The target is a Roadblock/LAMTOR2 domain-containing protein from Gammaproteobacteria.

Target sequence: MTESFNQVFSDIESKLKHVKVLNLTTADGFPLFTQCIDGFDIETDKLSAVTSSLTALSKAAAKQLLTSQFESTCIETDKGLLYMIQTNYQDKQCILSMLSGDKPNLAQIRYFMNKLAKYIETATLSADK

Starting minibinder sequence: DSEDERIIFELQYLFAELLIALANGSPEAEEIIKRLISIAEKFPDSDELIKSLKRLEEVIRSQ

Folding the sequences together gives this model.
């Protein structure tokens, strides 16, 4: 069953306040799907390349400093939060990322992003409305 | 082992500087990426990181 990425975004937006962007990109930095709130402008290629590079560095750090497997990372700022989690889409390694606005609830974000990452592993997505 | 840890910390520091440069629209971003790639090449099992950094360099150059 095919679900639009717009519907995926709307669903997570209904459960989390202040979601601005949801993005799925390949591990080497090529965007697959991006959805934003109305009026929010973001450079999709730049977002995908930054998140893939940061994830790759975080994976290296987890291996070398903690002898552990990477799960997720985030960047917290005074204006919002960028959350990144590894997943797979159609047997490709991917990064699911979300940009949240002011005063994010990190625990809720982690919970729903983990659920969404698992859903994506078996989903078929479309860019259609 | 200890050298690998120092390399990882240096990469993390430079990546933080890169994010600041990108946020400010600074022309230094490309130079920082080149330095990150150079350092990553000294690190074993860095192929994935190097590919990602080269993609980011390409995206920034196309702006």

Every structure here is a computed model, and every binding outcome is a prediction drawn from it rather than a measurement.

Problem: Before I order the binder with R to M at position 55, is this swap predicted to hurt binding?

Solution: Yes, predicted binding suffers badly. In helix 3, the binder's R55 forms a salt bridge with target D45, hydrogen-bonds to the backbone of target G29, and rests against G29 and F30. Methionine can make neither polar link, which may explain why the mutant cannot be placed reliably on the target. The starting sequence remains the working design.

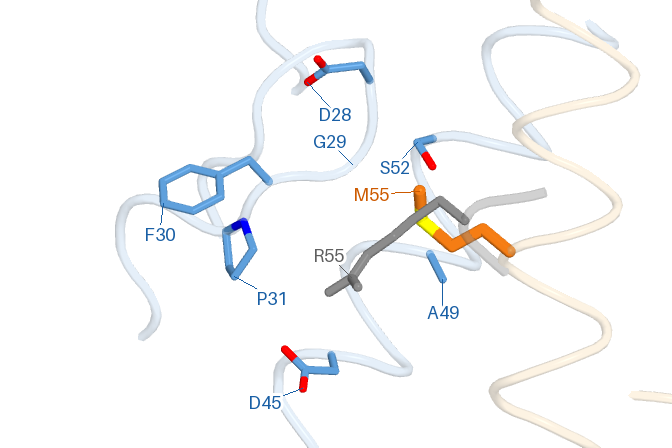
R to M at position 55, with the old side chain gray, the new one orange, and target residues including G29, F30 and D45 blue. Dashes in these pictures mark polar contacts in a single prediction; the text goes by what most predictions agree on, which may be fewer bonds.

Problem: Do L to N at position 49, R to Y at position 55 and Q to K at position 63 together improve or worsen predicted binding?

Solution: They worsen it greatly, leaving the binding mode uncertain. Originally, binder L49 in helix 3 meets target A56 and L57, while the terminal Q63 hydrogen-bonds to target E43. The swaps make a hydrophobic contact polar, alter that hydrogen-bonding group and remove R55's charge, so any could contribute.

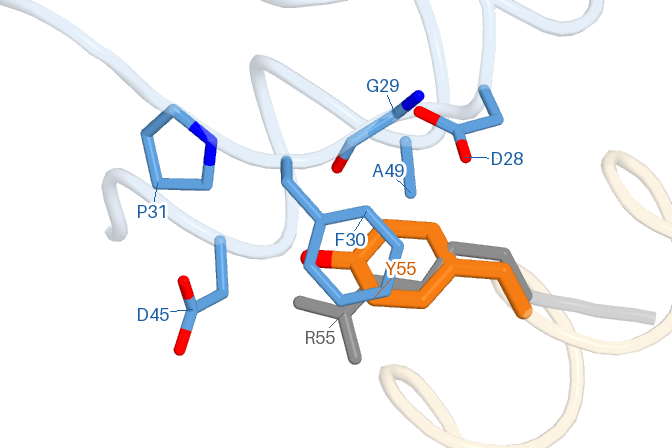
R to Y at position 55, overlaid on the earlier pose near target G29, F30 and D45.

Problem: If L to Y at position 56 were the only difference from the working design, would predicted binding stay the same?

Solution: No, it would fall sharply. Binder L56 in helix 3 fits against target A49 and V50. Tyrosine probably suits this small hydrophobic patch poorly, though there is no dependable model of its contacts.

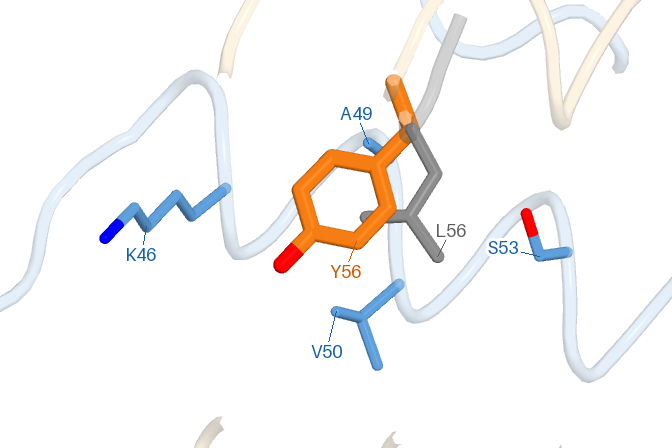
L to Y at position 56, beside target K46, A49, V50 and S53.

Problem: Is the mutant with F to H at position 15 predicted to bind more strongly than the working design?

Solution: No, it is predicted to be weaker. Binder F15 in helix 1 covers target S53, L54 and L57. Histidine's placement is uncertain, but its smaller, more polar ring is plausibly a poorer partner for two leucines.

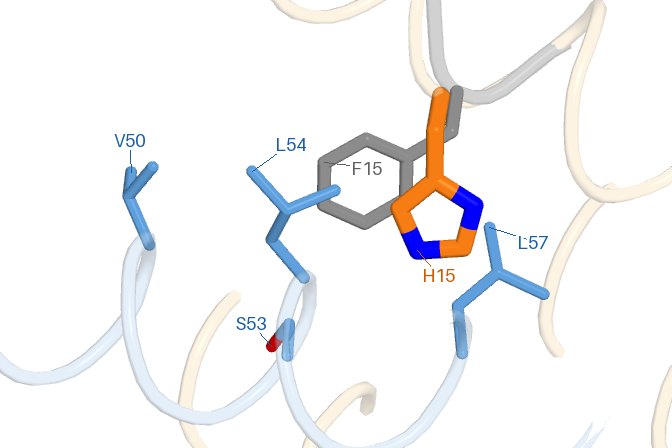
F to H at position 15, overlaid on the earlier pose near target S53, L54 and L57.

Problem: Up, down or flat: predicted binding after E to D at position 5, L to A at position 19 and R to Y at position 55?

Solution: Far down, with no trustworthy bound arrangement. In helix 1, binder E5 lies against target L65, and L19 grazes target V50 and I75. Both become shorter. Losing R55's salt bridge is a likely cause, but the three effects cannot be separated.

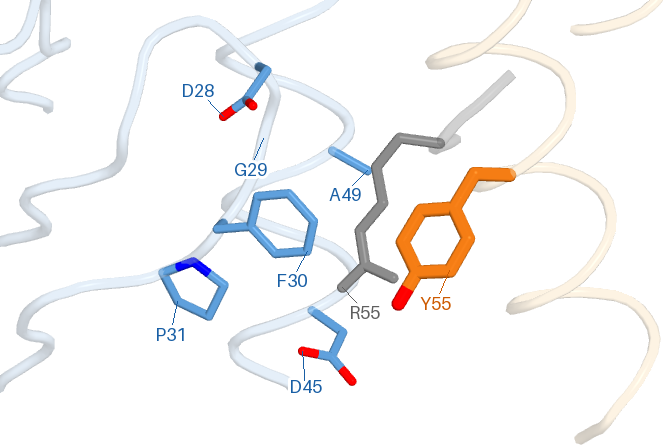
R to Y at position 55, near target D28, F30 and D45.

Problem: Before I order D to E at position 4, L to K at position 53 and R to Q at position 55, are they predicted to hurt binding?

Solution: Yes, severely, and the mutant's contacts are unresolved. Binder D4 in helix 1 only brushes target Q64, as binder L53 in helix 3 does target S53. Neutral glutamine cannot replace R55's salt bridge, and lysine at 53 might also disturb the binder's own packing.

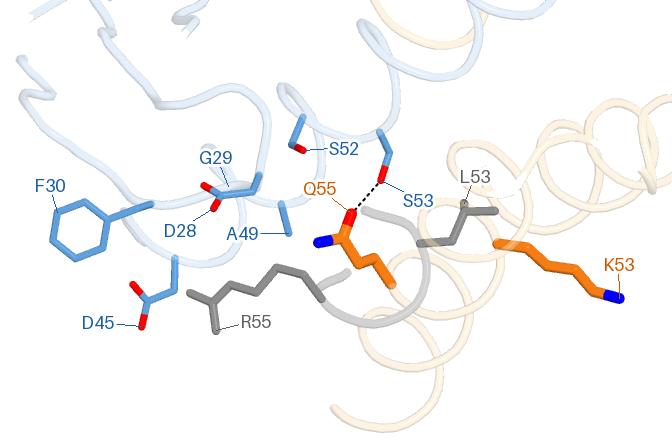
R to Q at position 55 and L to K at position 53, near target F30, D45 and S53.

Problem: Does R to N at position 55 improve or worsen predicted binding?

Solution: It worsens it greatly, and no convincing complex emerges. Asparagine is polar but short and uncharged. Taken with methionine, this suggests that the site around target D45 favors both reach and positive charge.

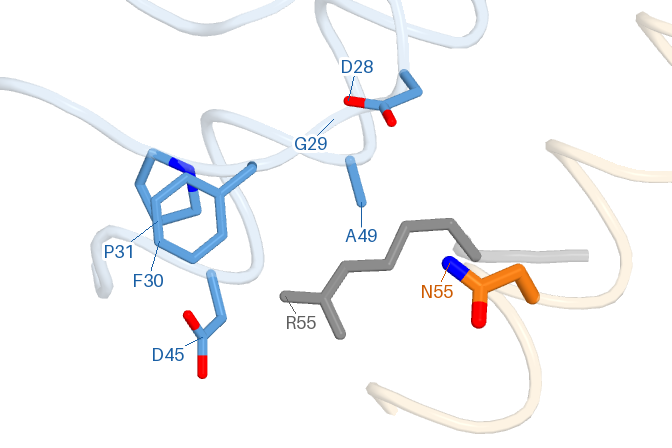
R to N at position 55, near target G29, F30 and D45.

Problem: With L to I at position 56 as the only swap, would predicted binding stay the same?

Solution: No, it would drop steeply. Isoleucine matches leucine in size but branches closer to the backbone, which may spoil the fit against target A49 and V50 or strain the helix. Its contacts cannot be assigned reliably, but as with tyrosine, shape seems to matter.

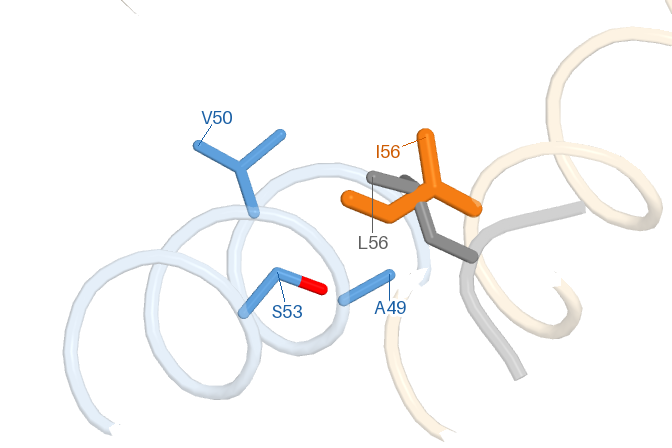
L to I at position 56, beside target A49, V50 and S53.

Problem: Is the mutant with S to A at position 52 a stronger predicted binder than the working design?

Solution: Yes, stronger, and it becomes the working design. In helix 3, either residue nestles against target S52 and S53 and makes a backbone hydrogen bond to S53, so the contacts do not explain the gain. Alanine may help by favoring a helix and avoiding burial of a hydroxyl.

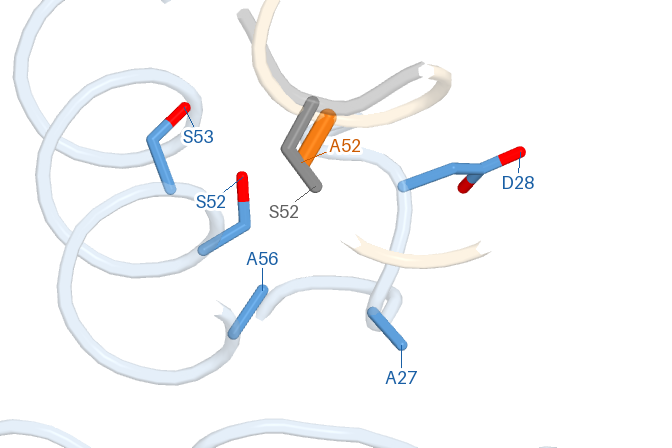
S to A at position 52, beside target S52, S53 and A56.

Problem: Up, down or flat: predicted binding after Q to I at position 12?

Solution: Flat. Both side chains lean on target L57 from helix 1, and extra hydrophobicity brings no apparent benefit. The working design keeps Q12.

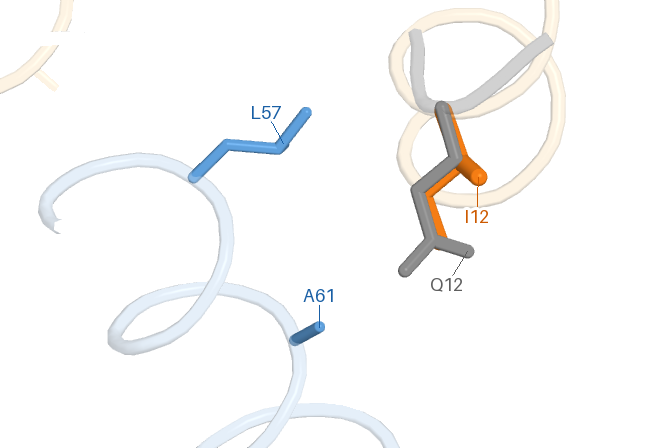
Q to I at position 12, near target L57 and A61.

Problem: Before I order A to G at position 52, is it predicted to hurt binding?

Solution: Yes, predicted binding suffers. Glycine keeps the backbone hydrogen bond to target S53, and binder L53 gains one too, but alanine's packing against target S52 and S53 disappears. A methyl group seems to fill this spot without serine's polarity or glycine's flexibility, and A52 stays.

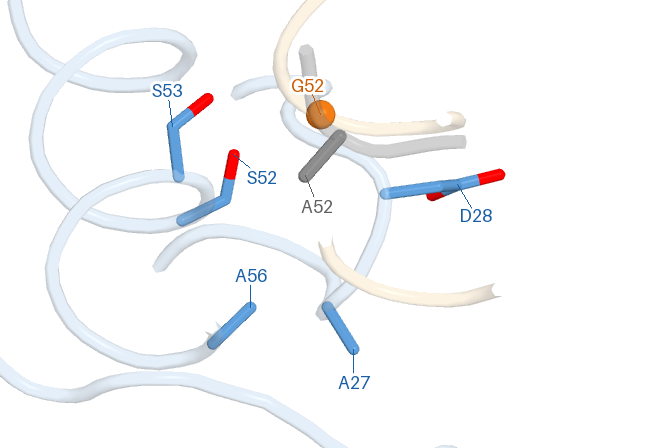
A to G at position 52, beside target S52, S53 and A56.

Problem: Do D to N at position 4, Q to V at position 12 and R to L at position 55 together improve or worsen predicted binding?

Solution: They worsen it greatly. Binder N4 sits more fully against target Q64, and V12 still meets target L57. Binder L55 retains contact with target G29 and F30 but loses arginine's contact with D28 and salt bridge to D45. That loss is the likeliest cause, although it is not isolated here.

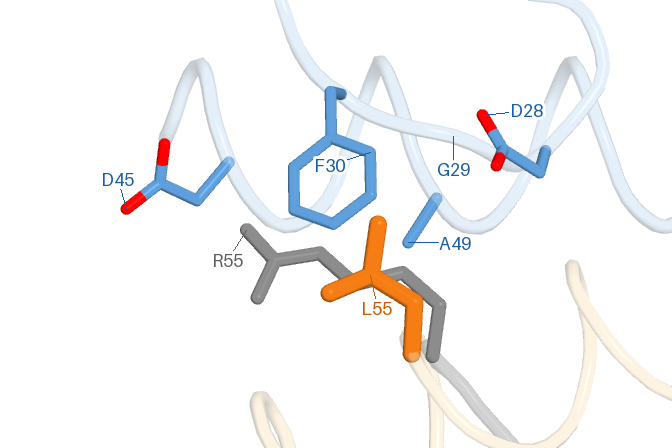
R to L at position 55, near target D28, G29, F30 and D45.

Problem: If E to T at position 5, F to Y at position 43 and K to R at position 51 were the only differences from the working design, would predicted binding stay the same?

Solution: No, it would rise substantially, and all three swaps carry forward. Binder T5 trades contact with target L65 for a hydrogen bond to target Q64. In a binder loop, Y43 preserves the ring's contacts with target A60 and Q64 and adds a hydrogen bond to Q64. In helix 3, R51 adds a salt bridge to target D28, which lysine merely lay against, and binder E48 gains contact with target A56. The new polar links plausibly help, but no single swap can take the credit.

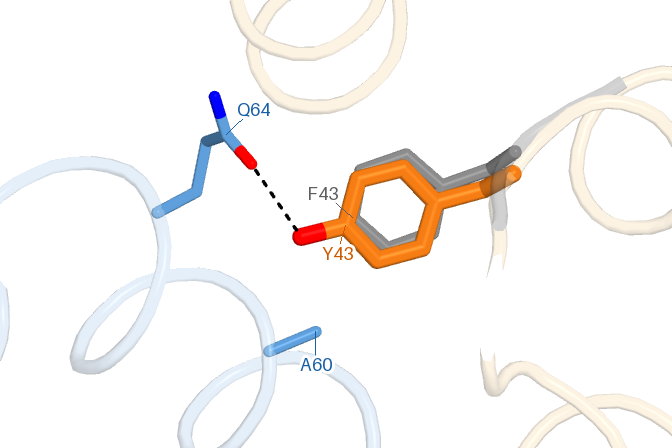
F to Y at position 43, beside target A60 and Q64.

Problem: Is the mutant with I to L at position 8 a stronger predicted binder than the working design?

Solution: No, much weaker. From helix 1, leucine still reaches target A60, A61 and Q64 but loses L65. Binder Y43 also loses its hydrogen bond and packing with target Q64, and binder E48 leaves target A56. The altered branching appears to unsettle neighboring contacts, and I8 stays.

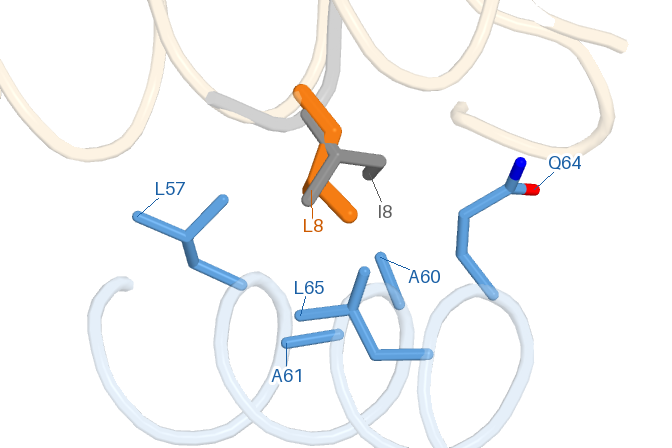
I to L at position 8, near target A60, A61, Q64 and L65.

Problem: Up, down or flat: predicted binding after D to E at position 4 and L to P at position 53?

Solution: Far down, so neither is kept. Binder E4 still only skims target Q64. P53 presses against target S53, but binder I8, Y43 and E48 lose packing against target L65, Q64 and A56, respectively. Proline may distort helix 3, though it is not tested alone.

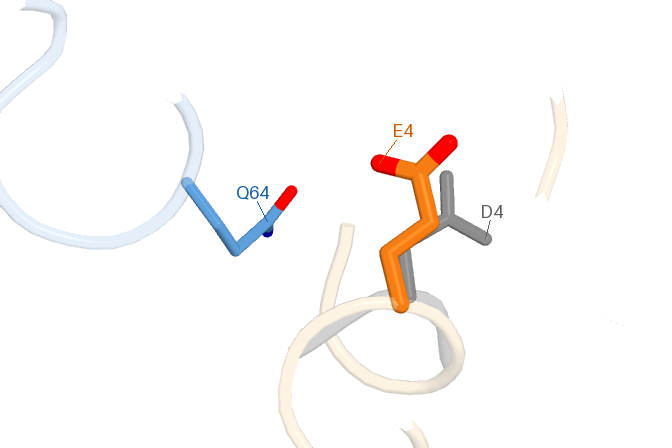
D to E at position 4, near target Q64.

Problem: Before I order D to S at position 1 and D to N at position 4, are they predicted to hurt binding?

Solution: No, they are predicted to help, and both join the working design. At the binder's N-terminus, S1 makes a backbone hydrogen bond to target Q64, whereas D1 has no stable contact. Binder N4, like D4, hardly meets Q64, and binder E48 loses contact with target A56. The new bond or the reduced negative charge could explain the gain, but the two swaps cannot be separated.

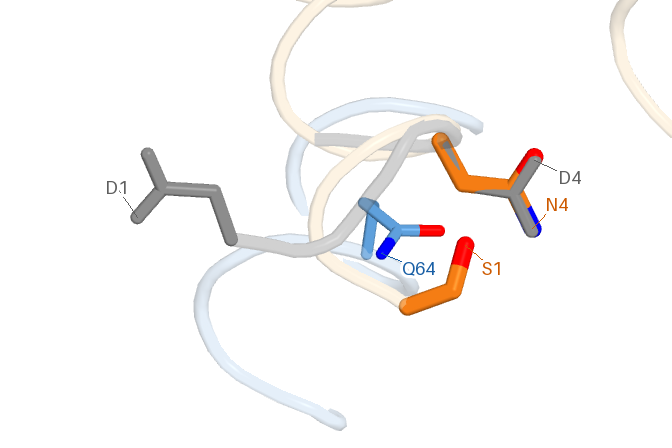
D to S at position 1 and D to N at position 4 near target Q64, with the old binder overlaid on the new pose.

This working design is the best overall, with a confidently modeled interface and far better predicted binding than the start.

Final sequence: SSENTRIIFELQYLFAELLIALANGSPEAEEIIKRLISIAEKYPDSDELIRALKRLEEVIRSQ

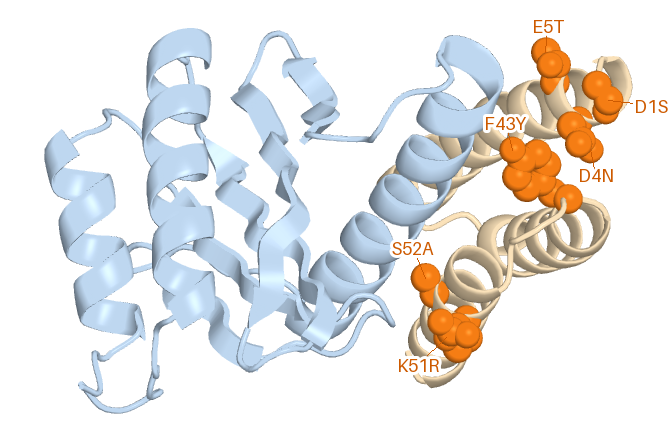
The final complex, with the target pale blue, the binder pale orange, and side chains that differ from the start as orange spheres.

For this target, the predictions favor closely fitted hydrophobic side chains on helices 1 and 3: I8 against target A60, A61 and L65, F15 against target L54 and L57, and L56 against target A49 and V50. Binder F9, L11, L49 and V59 extend that surface, while small, nonpolar A52 suits target S52 and S53. Position 12 accepts glutamine or isoleucine.

Around this core, they favor a long, positive R55 paired with target D45, and binder D45 and E48 keep salt bridges to target K63 and K59. Binder R51 pairing with target D28, and S1, T5 and Y43 hydrogen-bonding to target Q64, are supported only as parts of combined swaps. The predictions argue against removing the charge at 55, reshaping 8 or 56 even conservatively, and placing histidine at 15, glycine at 52 or, probably, proline within helix 3.